Side-chain changes in a minibinder against diphosphoinositol polyphosphate phosphohydrolase 3-alpha

The target is diphosphoinositol polyphosphate phosphohydrolase 3-alpha from Magnetospirillum.

Target sequence: MPSPKTRLQFAAFPYRVVDGQPMVALVTSRETRRWILPKGQPEKRLKPHQVAEVEAYEEAGLIGRIVERPLCAFPSLKRLRSGREVPTEVVVFLLEVQHELDNWPERRQRQRRWMSPGEAAAVTGEAGLVPVLLEFEALWV

Starting binder sequence: MIEKYLKFAEDIDEIDEFVQKVFNEYAKEISGLGDEEKKKAFRSFYYILFFLIPLFKEVQEKKKQ

The predicted pose of the binder on its target:
Amino acid sequence: MPSPKTRLQFAAFPYRVVDGQPMVALVTSRETRRWILPKGQPEKRLKPHQVAEVEAYEEAGLIGRIVERPLCAFPSLKRLRSGREVPTEVVVFLLEVQHELDNWPERRQRQRRWMSPGEAAAVTGEAGLVPVLLEFEALWV
Amino acid sequence: MIEKYLKFAEDIDEIDEFVQKVFNEYAKEISGLGDEEKKKAFRSFYYILFFLIPLFKEVQEKKKQ
């Protein structure tokens, strides 16, 4: 029998450097209000990094240079309408933020917060994101 | 459509101010659409912004000459 397929999600890791220090942006999820990366599901007409790119704009109001090569992937869960959770794999693409909107498509449904990687690791609702944030921080030492 | 938005570059020197101004004008133009239509419109507008940003930079470079 073929193995069940894990659902894919494509996320942007939006960052900028402020006074030599890395900062990352997280957004709140719609229903549970957890701090997560902006992300979306596969789309037929977009490459994975392009999904991440446009979701960063729609969910977080962030525009910049998306890196096509994945930064990493981590396991997560997606809550379905039924309340059931299914396993996902979140593939992460680095986004060097160049422009930030104060009014953006999902501004009324989501909050956006710039944090140090350490602060983000402390508040994120996605356990799999914690090592990603800490490894990212280590690159800047 | 491009020409209309690019005219804001005449009075705006900062790229982020320009991008926000253009986005706000587009959001007003589509304000009467239903939720699903707005979602599609905002997606399409992302690609318009992607096109406008390099044009704005070109306009700003010509001002320096």

Each binding outcome is derived from a predicted structure, so both are computed rather than measured.

Step 1 makes the change F42->W in helix 3 of the starting binder. F42 rests against target P105, and its backbone hydrogen-bonds to target Y57. As a result of the change, much of the predicted affinity is lost. W42 keeps both contacts, but binder F23 leaves target Y57, and binder R43 loses its salt bridge to target E55 and its packing against target E58. The larger indole ring may disturb the fit of nearby side chains. The starting design remains the running best.

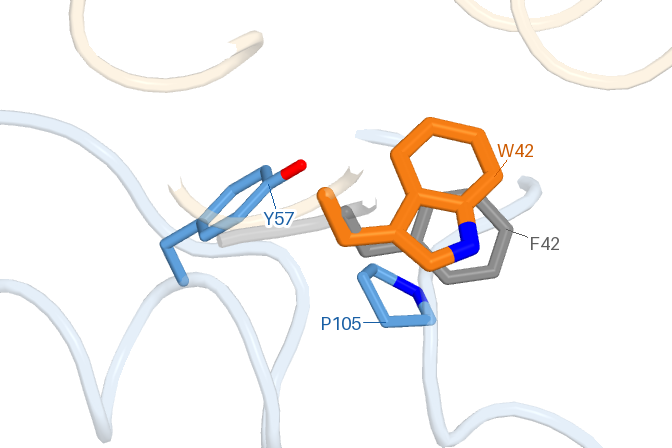
Binder change F42->W, with the old side chain in gray, the new one in orange, and target residues Y57 and P105 in blue. Each close-up shows one of several predicted models, with close polar atoms joined by dashes; the description keeps to bonds found in a majority of the models.

Step 2 makes F50->L in binder helix 3, where the phenylalanine has no consistent contact with the target. The outcome is a large gain in predicted binding. L50 only grazes target E53 and I63, but its binder neighbor L49 now lies against target Y57. The smaller hydrophobic side chain probably lets this part of the helix settle more closely onto the target. F50->L is carried forward in the new running best.

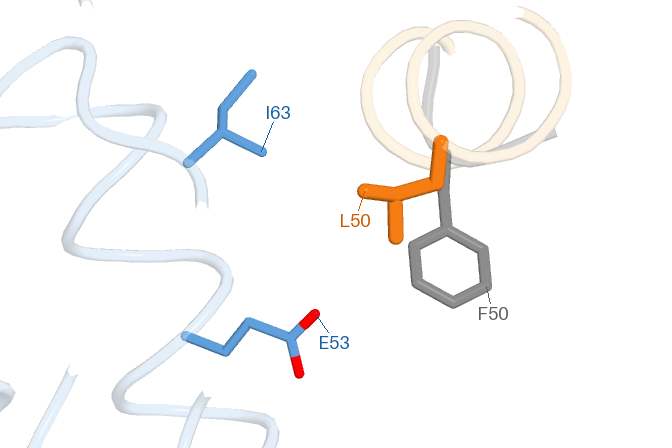
Binder change F50->L beside target E53 and I63.

Step 3 makes Y46->R in binder helix 3. The tyrosine hydrogen-bonds to target E53 and packs against E53, V54 and Y57 on a target helix and I63 on a target strand. Per the model, binding moves sharply downward relative to the running best. R46 forms a salt bridge with target E53 and still touches Y57, but gives up V54 and I63. Binder D16, F23 and R43 also lose packing against target H99, Y57 and E58, respectively. A new charge pair apparently cannot replace a ring on this largely nonpolar patch.

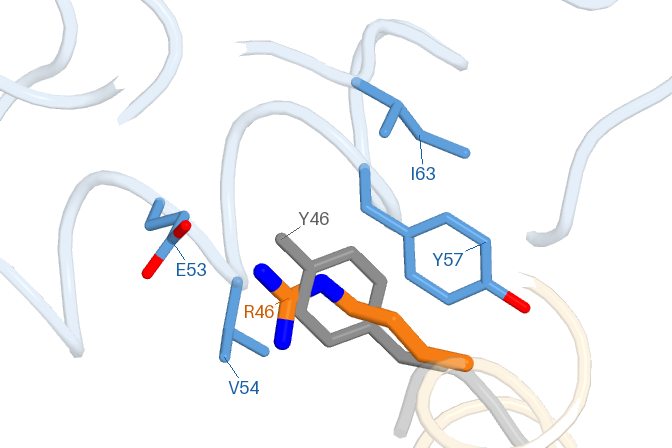
Binder change Y46->R with target E53, V54, Y57 and I63.

Step 4 makes R43->A in binder helix 3. The arginine forms salt bridges with target E43, E55 and E58 and lies against target V54 and E58. With this change, the binder is predicted to hold the target far more loosely. The variant cannot be placed reliably, so its contacts are unknown. Alanine has neither the charge nor the reach to engage the glutamate cluster, which likely removes an anchor of the interface.

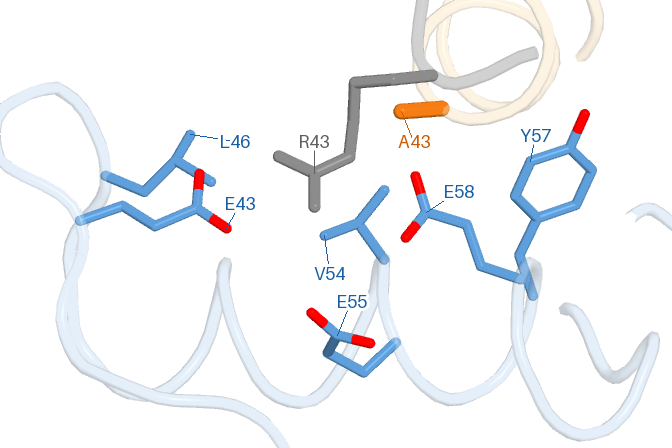
Binder change R43->A, with the variant superimposed on the earlier design's pose near target E43, V54, E55 and E58.

Step 5 makes Y46->F, removing the hydroxyl from the binder ring that hydrogen-bonds to target E53 and also touches V54, Y57 and I63. For predicted binding, the change is likely a wash. F46 loses the hydrogen bond but retains all of the packing. Together with step 3, this suggests that the ring supplies most of what this position contributes. The running best keeps Y46.

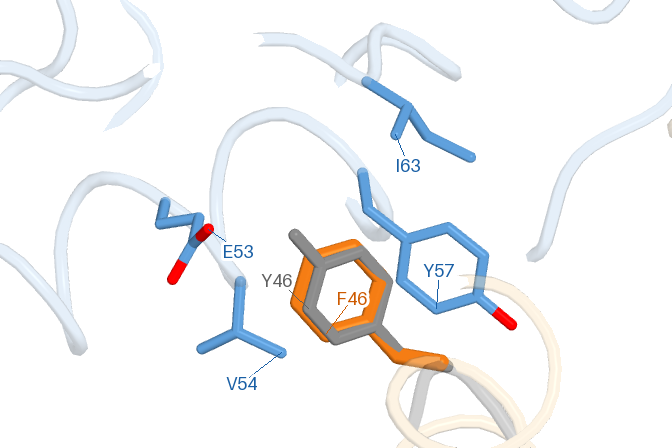
Binder change Y46->F with target E53, V54, Y57 and I63.

In step 6, the binder is changed by Q20->M in helix 2. The glutamine lies along target loop residues L101, D102 and N103 and hydrogen-bonds to the backbone of the latter two. What follows for modelled binding is severe impairment. No dependable bound arrangement emerges. Methionine is similar in size but lacks the amide, so the likely cause is that the target loop loses a polar partner.

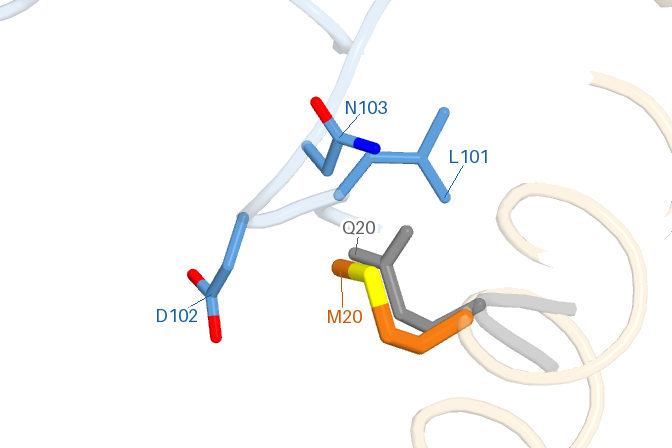
Binder change Q20->M, with the variant superimposed on the earlier design's pose near target L101, D102 and N103.

Step 7 makes I53->S in binder helix 3, where the isoleucine sits against H99 on a target strand. As a result, a large amount of predicted affinity is lost. S53 makes no lasting contact with the target, and binder D16 also stops packing against H99. A small polar side chain seems unable to cover the histidine ring or support the packing around it.

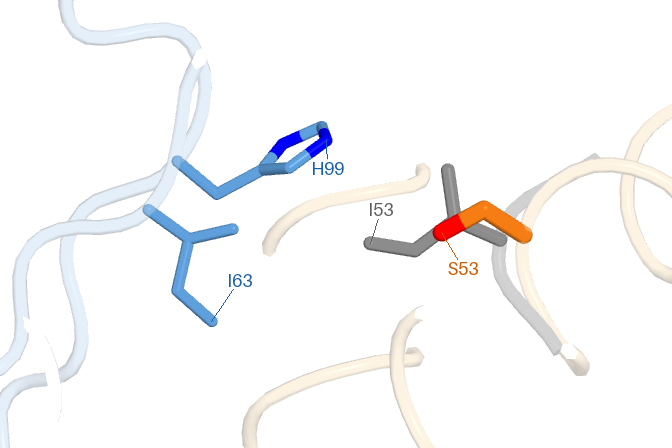
Binder change I53->S beside target I63 and H99.

Step 8 repeats F42->W, now in the binder carrying L50. F42 again touches target P105 and has a backbone hydrogen bond to target Y57. The computed outcome is a loss of binding. W42 preserves those contacts, but binder F23 and L49 both come off target Y57, and binder R43 no longer packs against target E58. As in step 1, the extra bulk appears to cost contacts at other positions.

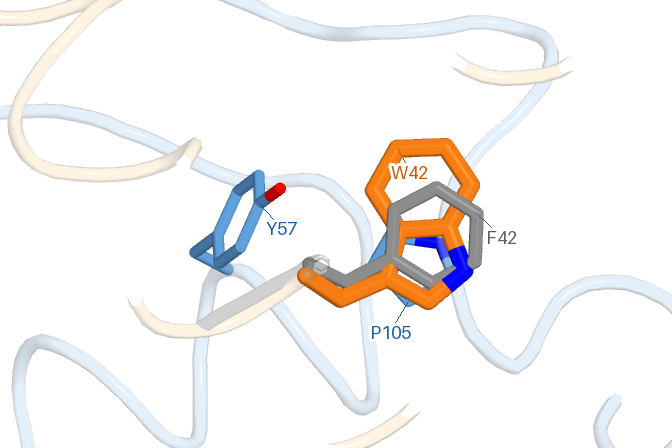
Binder change F42->W with target Y57 and P105.

Step 9 makes Y47->L in binder helix 3, where the tyrosine only brushes target L46 and V54. Per the model, binding falls far below that of the running best. L47 has no persistent target contact, and packing is lost between binder D16 and target H99 and between binder Q20 and target N103. The tyrosine's light contacts do not explain so large an effect, though it may help set how the binder's helices meet the target.

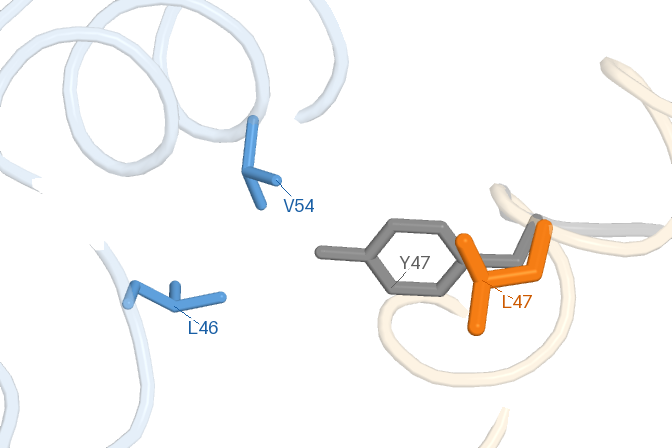
Binder change Y47->L beside target L46 and V54.

Step 10 makes F42->L, replacing the binder residue that meets target P105 and bonds through its backbone to target Y57. This variant is expected to bind much more loosely. Its position on the target is too uncertain for contacts to be assigned. Leucine is also hydrophobic, which suggests that the site needs the broad, flat face of an aromatic ring, a common packing partner for proline.

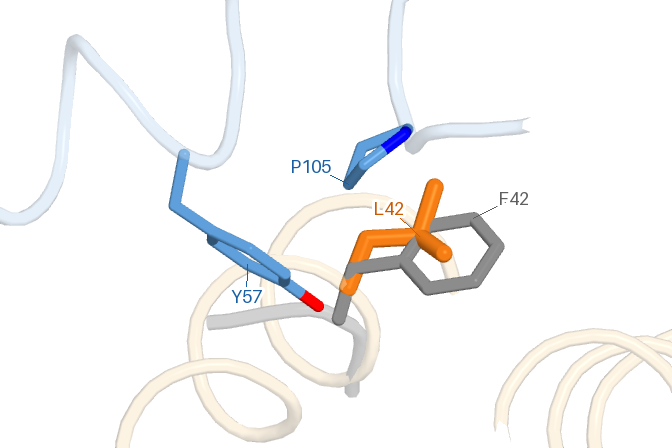
Binder change F42->L, with the variant superimposed on the earlier design's pose near target Y57 and P105.

Step 11 makes F51->E in binder helix 3, at a position with no regular target contact. By the prediction, the change is likely an improvement. E51 does not engage the target either, so the contacts offer no explanation. One possibility is that glutamate suits a solvent-facing position better than a hydrophobic ring does. F51->E joins F50->L in the running best.

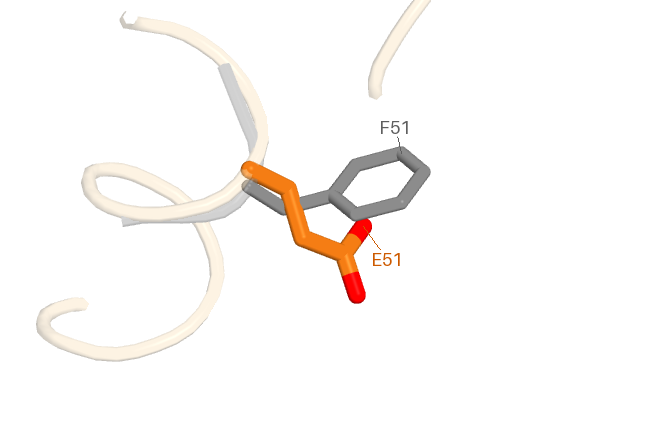
Binder change F51->E, with no target residue near enough to be drawn.

In step 12, the binder is changed by F42->Y, which adds a hydroxyl to the residue contacting target P105 and Y57. What follows for predicted binding is no net effect. Y42 keeps the packing against the proline and the backbone hydrogen bond to target Y57. The six-membered aromatic ring seems to be what counts, with the hydroxyl merely tolerated. The running best keeps F42.

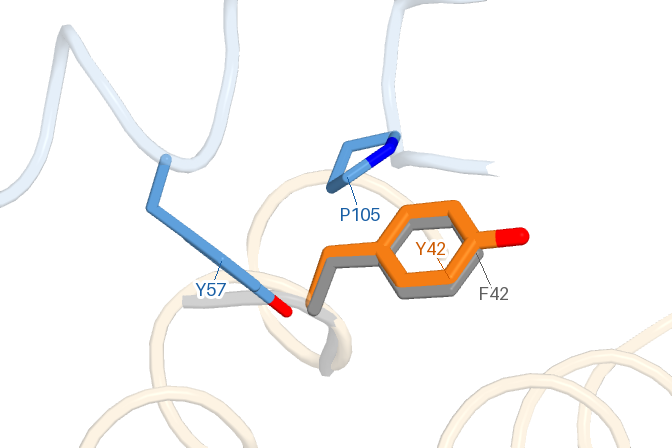
Binder change F42->Y with target Y57 and P105.

Step 13 applies F42->W to the binder carrying both L50 and E51, in which F42 has the same contacts with target P105 and Y57. As a result of the change, modelled affinity is lost. W42 retains both contacts, and this time none disappears elsewhere. The neighboring losses in steps 1 and 8 therefore cannot be the whole explanation, and the indole may fit less well in a way that the contacts do not reveal.

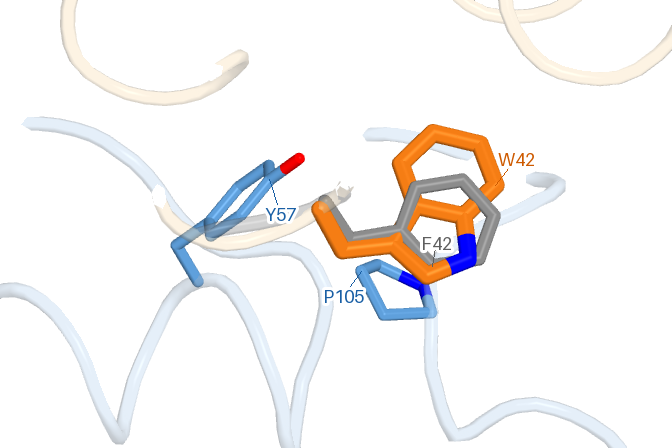
Binder change F42->W beside target Y57 and P105.

Step 14 makes Q20->K, where the binder glutamine touches target L101, D102 and N103 and hydrogen-bonds to that loop's backbone. The outcome is no real change in predicted binding. K20 stays against target L101 and D102 and exchanges the hydrogen bonds for a salt bridge to D102. Binder N24 loses its hydrogen bond to target N103, and binder L49 leaves target Y57. The charge pair plausibly offsets these losses, an option that methionine lacks. The running best keeps Q20.

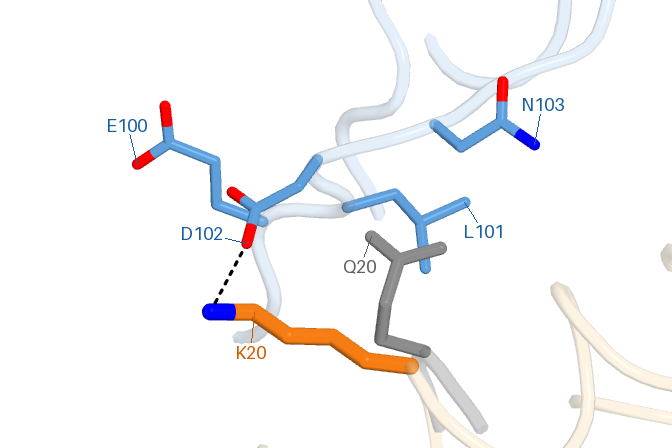
Binder change Q20->K with target E100, L101, D102 and N103.

Step 15 makes R43->Q, putting a neutral amide in place of the binder arginine that pairs with target E43, E55 and E58 and touches V54. Per the model, binding moves downward relative to the running best. Q43 holds no stable contact with the target. Taken with the alanine result, this suggests that polarity alone is not enough and that the glutamate cluster calls for a long, positively charged side chain.

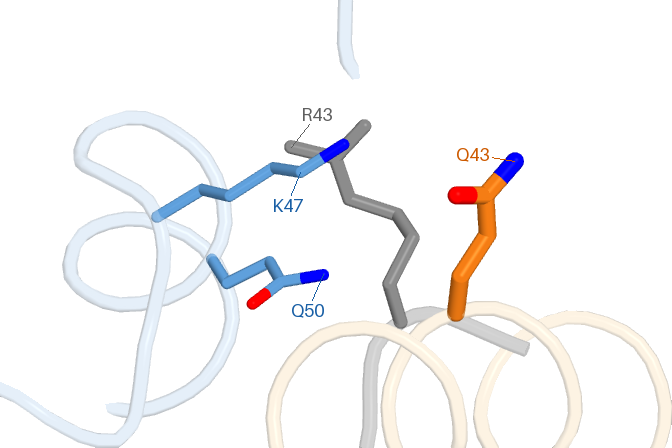
Binder change R43->Q, with the old binder superimposed on the new pose near target K47 and Q50.

Step 16 makes Y46->N, replacing the binder tyrosine that hydrogen-bonds to target E53 and covers V54, Y57 and I63. The resulting binder is predicted to bind far more loosely. It shifts on the target, with N46 touching target E53 and hydrogen-bonding to the backbone of target G64. Binder F45 and L49 pick up packing against target Y57 and I63, respectively. However, binder F23 leaves target L101, binder F42 loses its backbone bond to target Y57, and binder R43 loses its salt bridge to target E55. The ring at position 46 probably helps hold the whole interface in register.

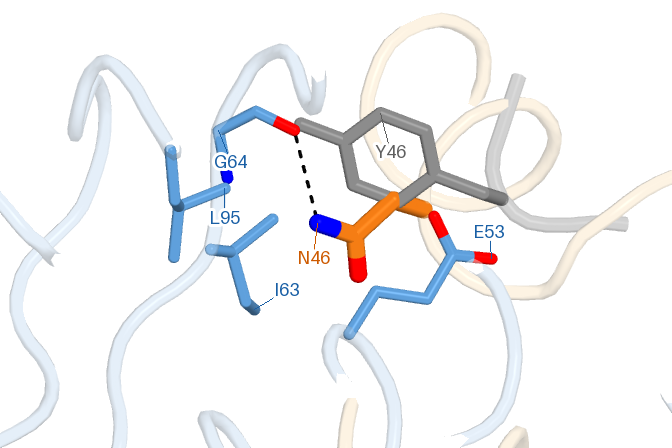
Binder change Y46->N, with the old binder superimposed on the new pose near target E53, I63, G64 and L95.

The best design overall carries F50->L and F51->E. It ranks far above the starting design in predicted binding, and its interface is modelled with confidence.

Final binder sequence: MIEKYLKFAEDIDEIDEFVQKVFNEYAKEISGLGDEEKKKAFRSFYYILLELIPLFKEVQEKKKQ

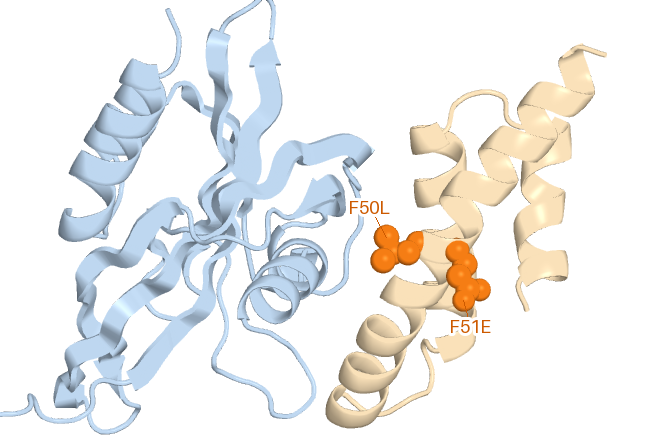
The whole final complex, with the target in pale blue, the binder in pale orange, and the side chains that differ from the start as orange spheres.

The predictions favor a binder whose helix 3 matches both the charged and the nonpolar parts of this site. Binder position 43 does best as arginine, facing target E43, E55 and E58. Positions 42 and 46 each call for phenylalanine or tyrosine, the first against target P105 and the second over target V54, Y57 and I63. Isoleucine at binder position 53 covers target H99. On helix 2, position 20 needs a polar partner for the target loop at L101 to N103, either glutamine or lysine. Binder I15, D16, F23, N24 and L49 complete the modelled interface, although no step varies them.

Binder positions with little or no direct contact also matter, with tyrosine preferred at 47, leucine at 50 and glutamate at 51. The predictions argue against tryptophan or leucine at 42, alanine or glutamine at 43, removal of the ring at 46 or 47, methionine at 20 and serine at 53.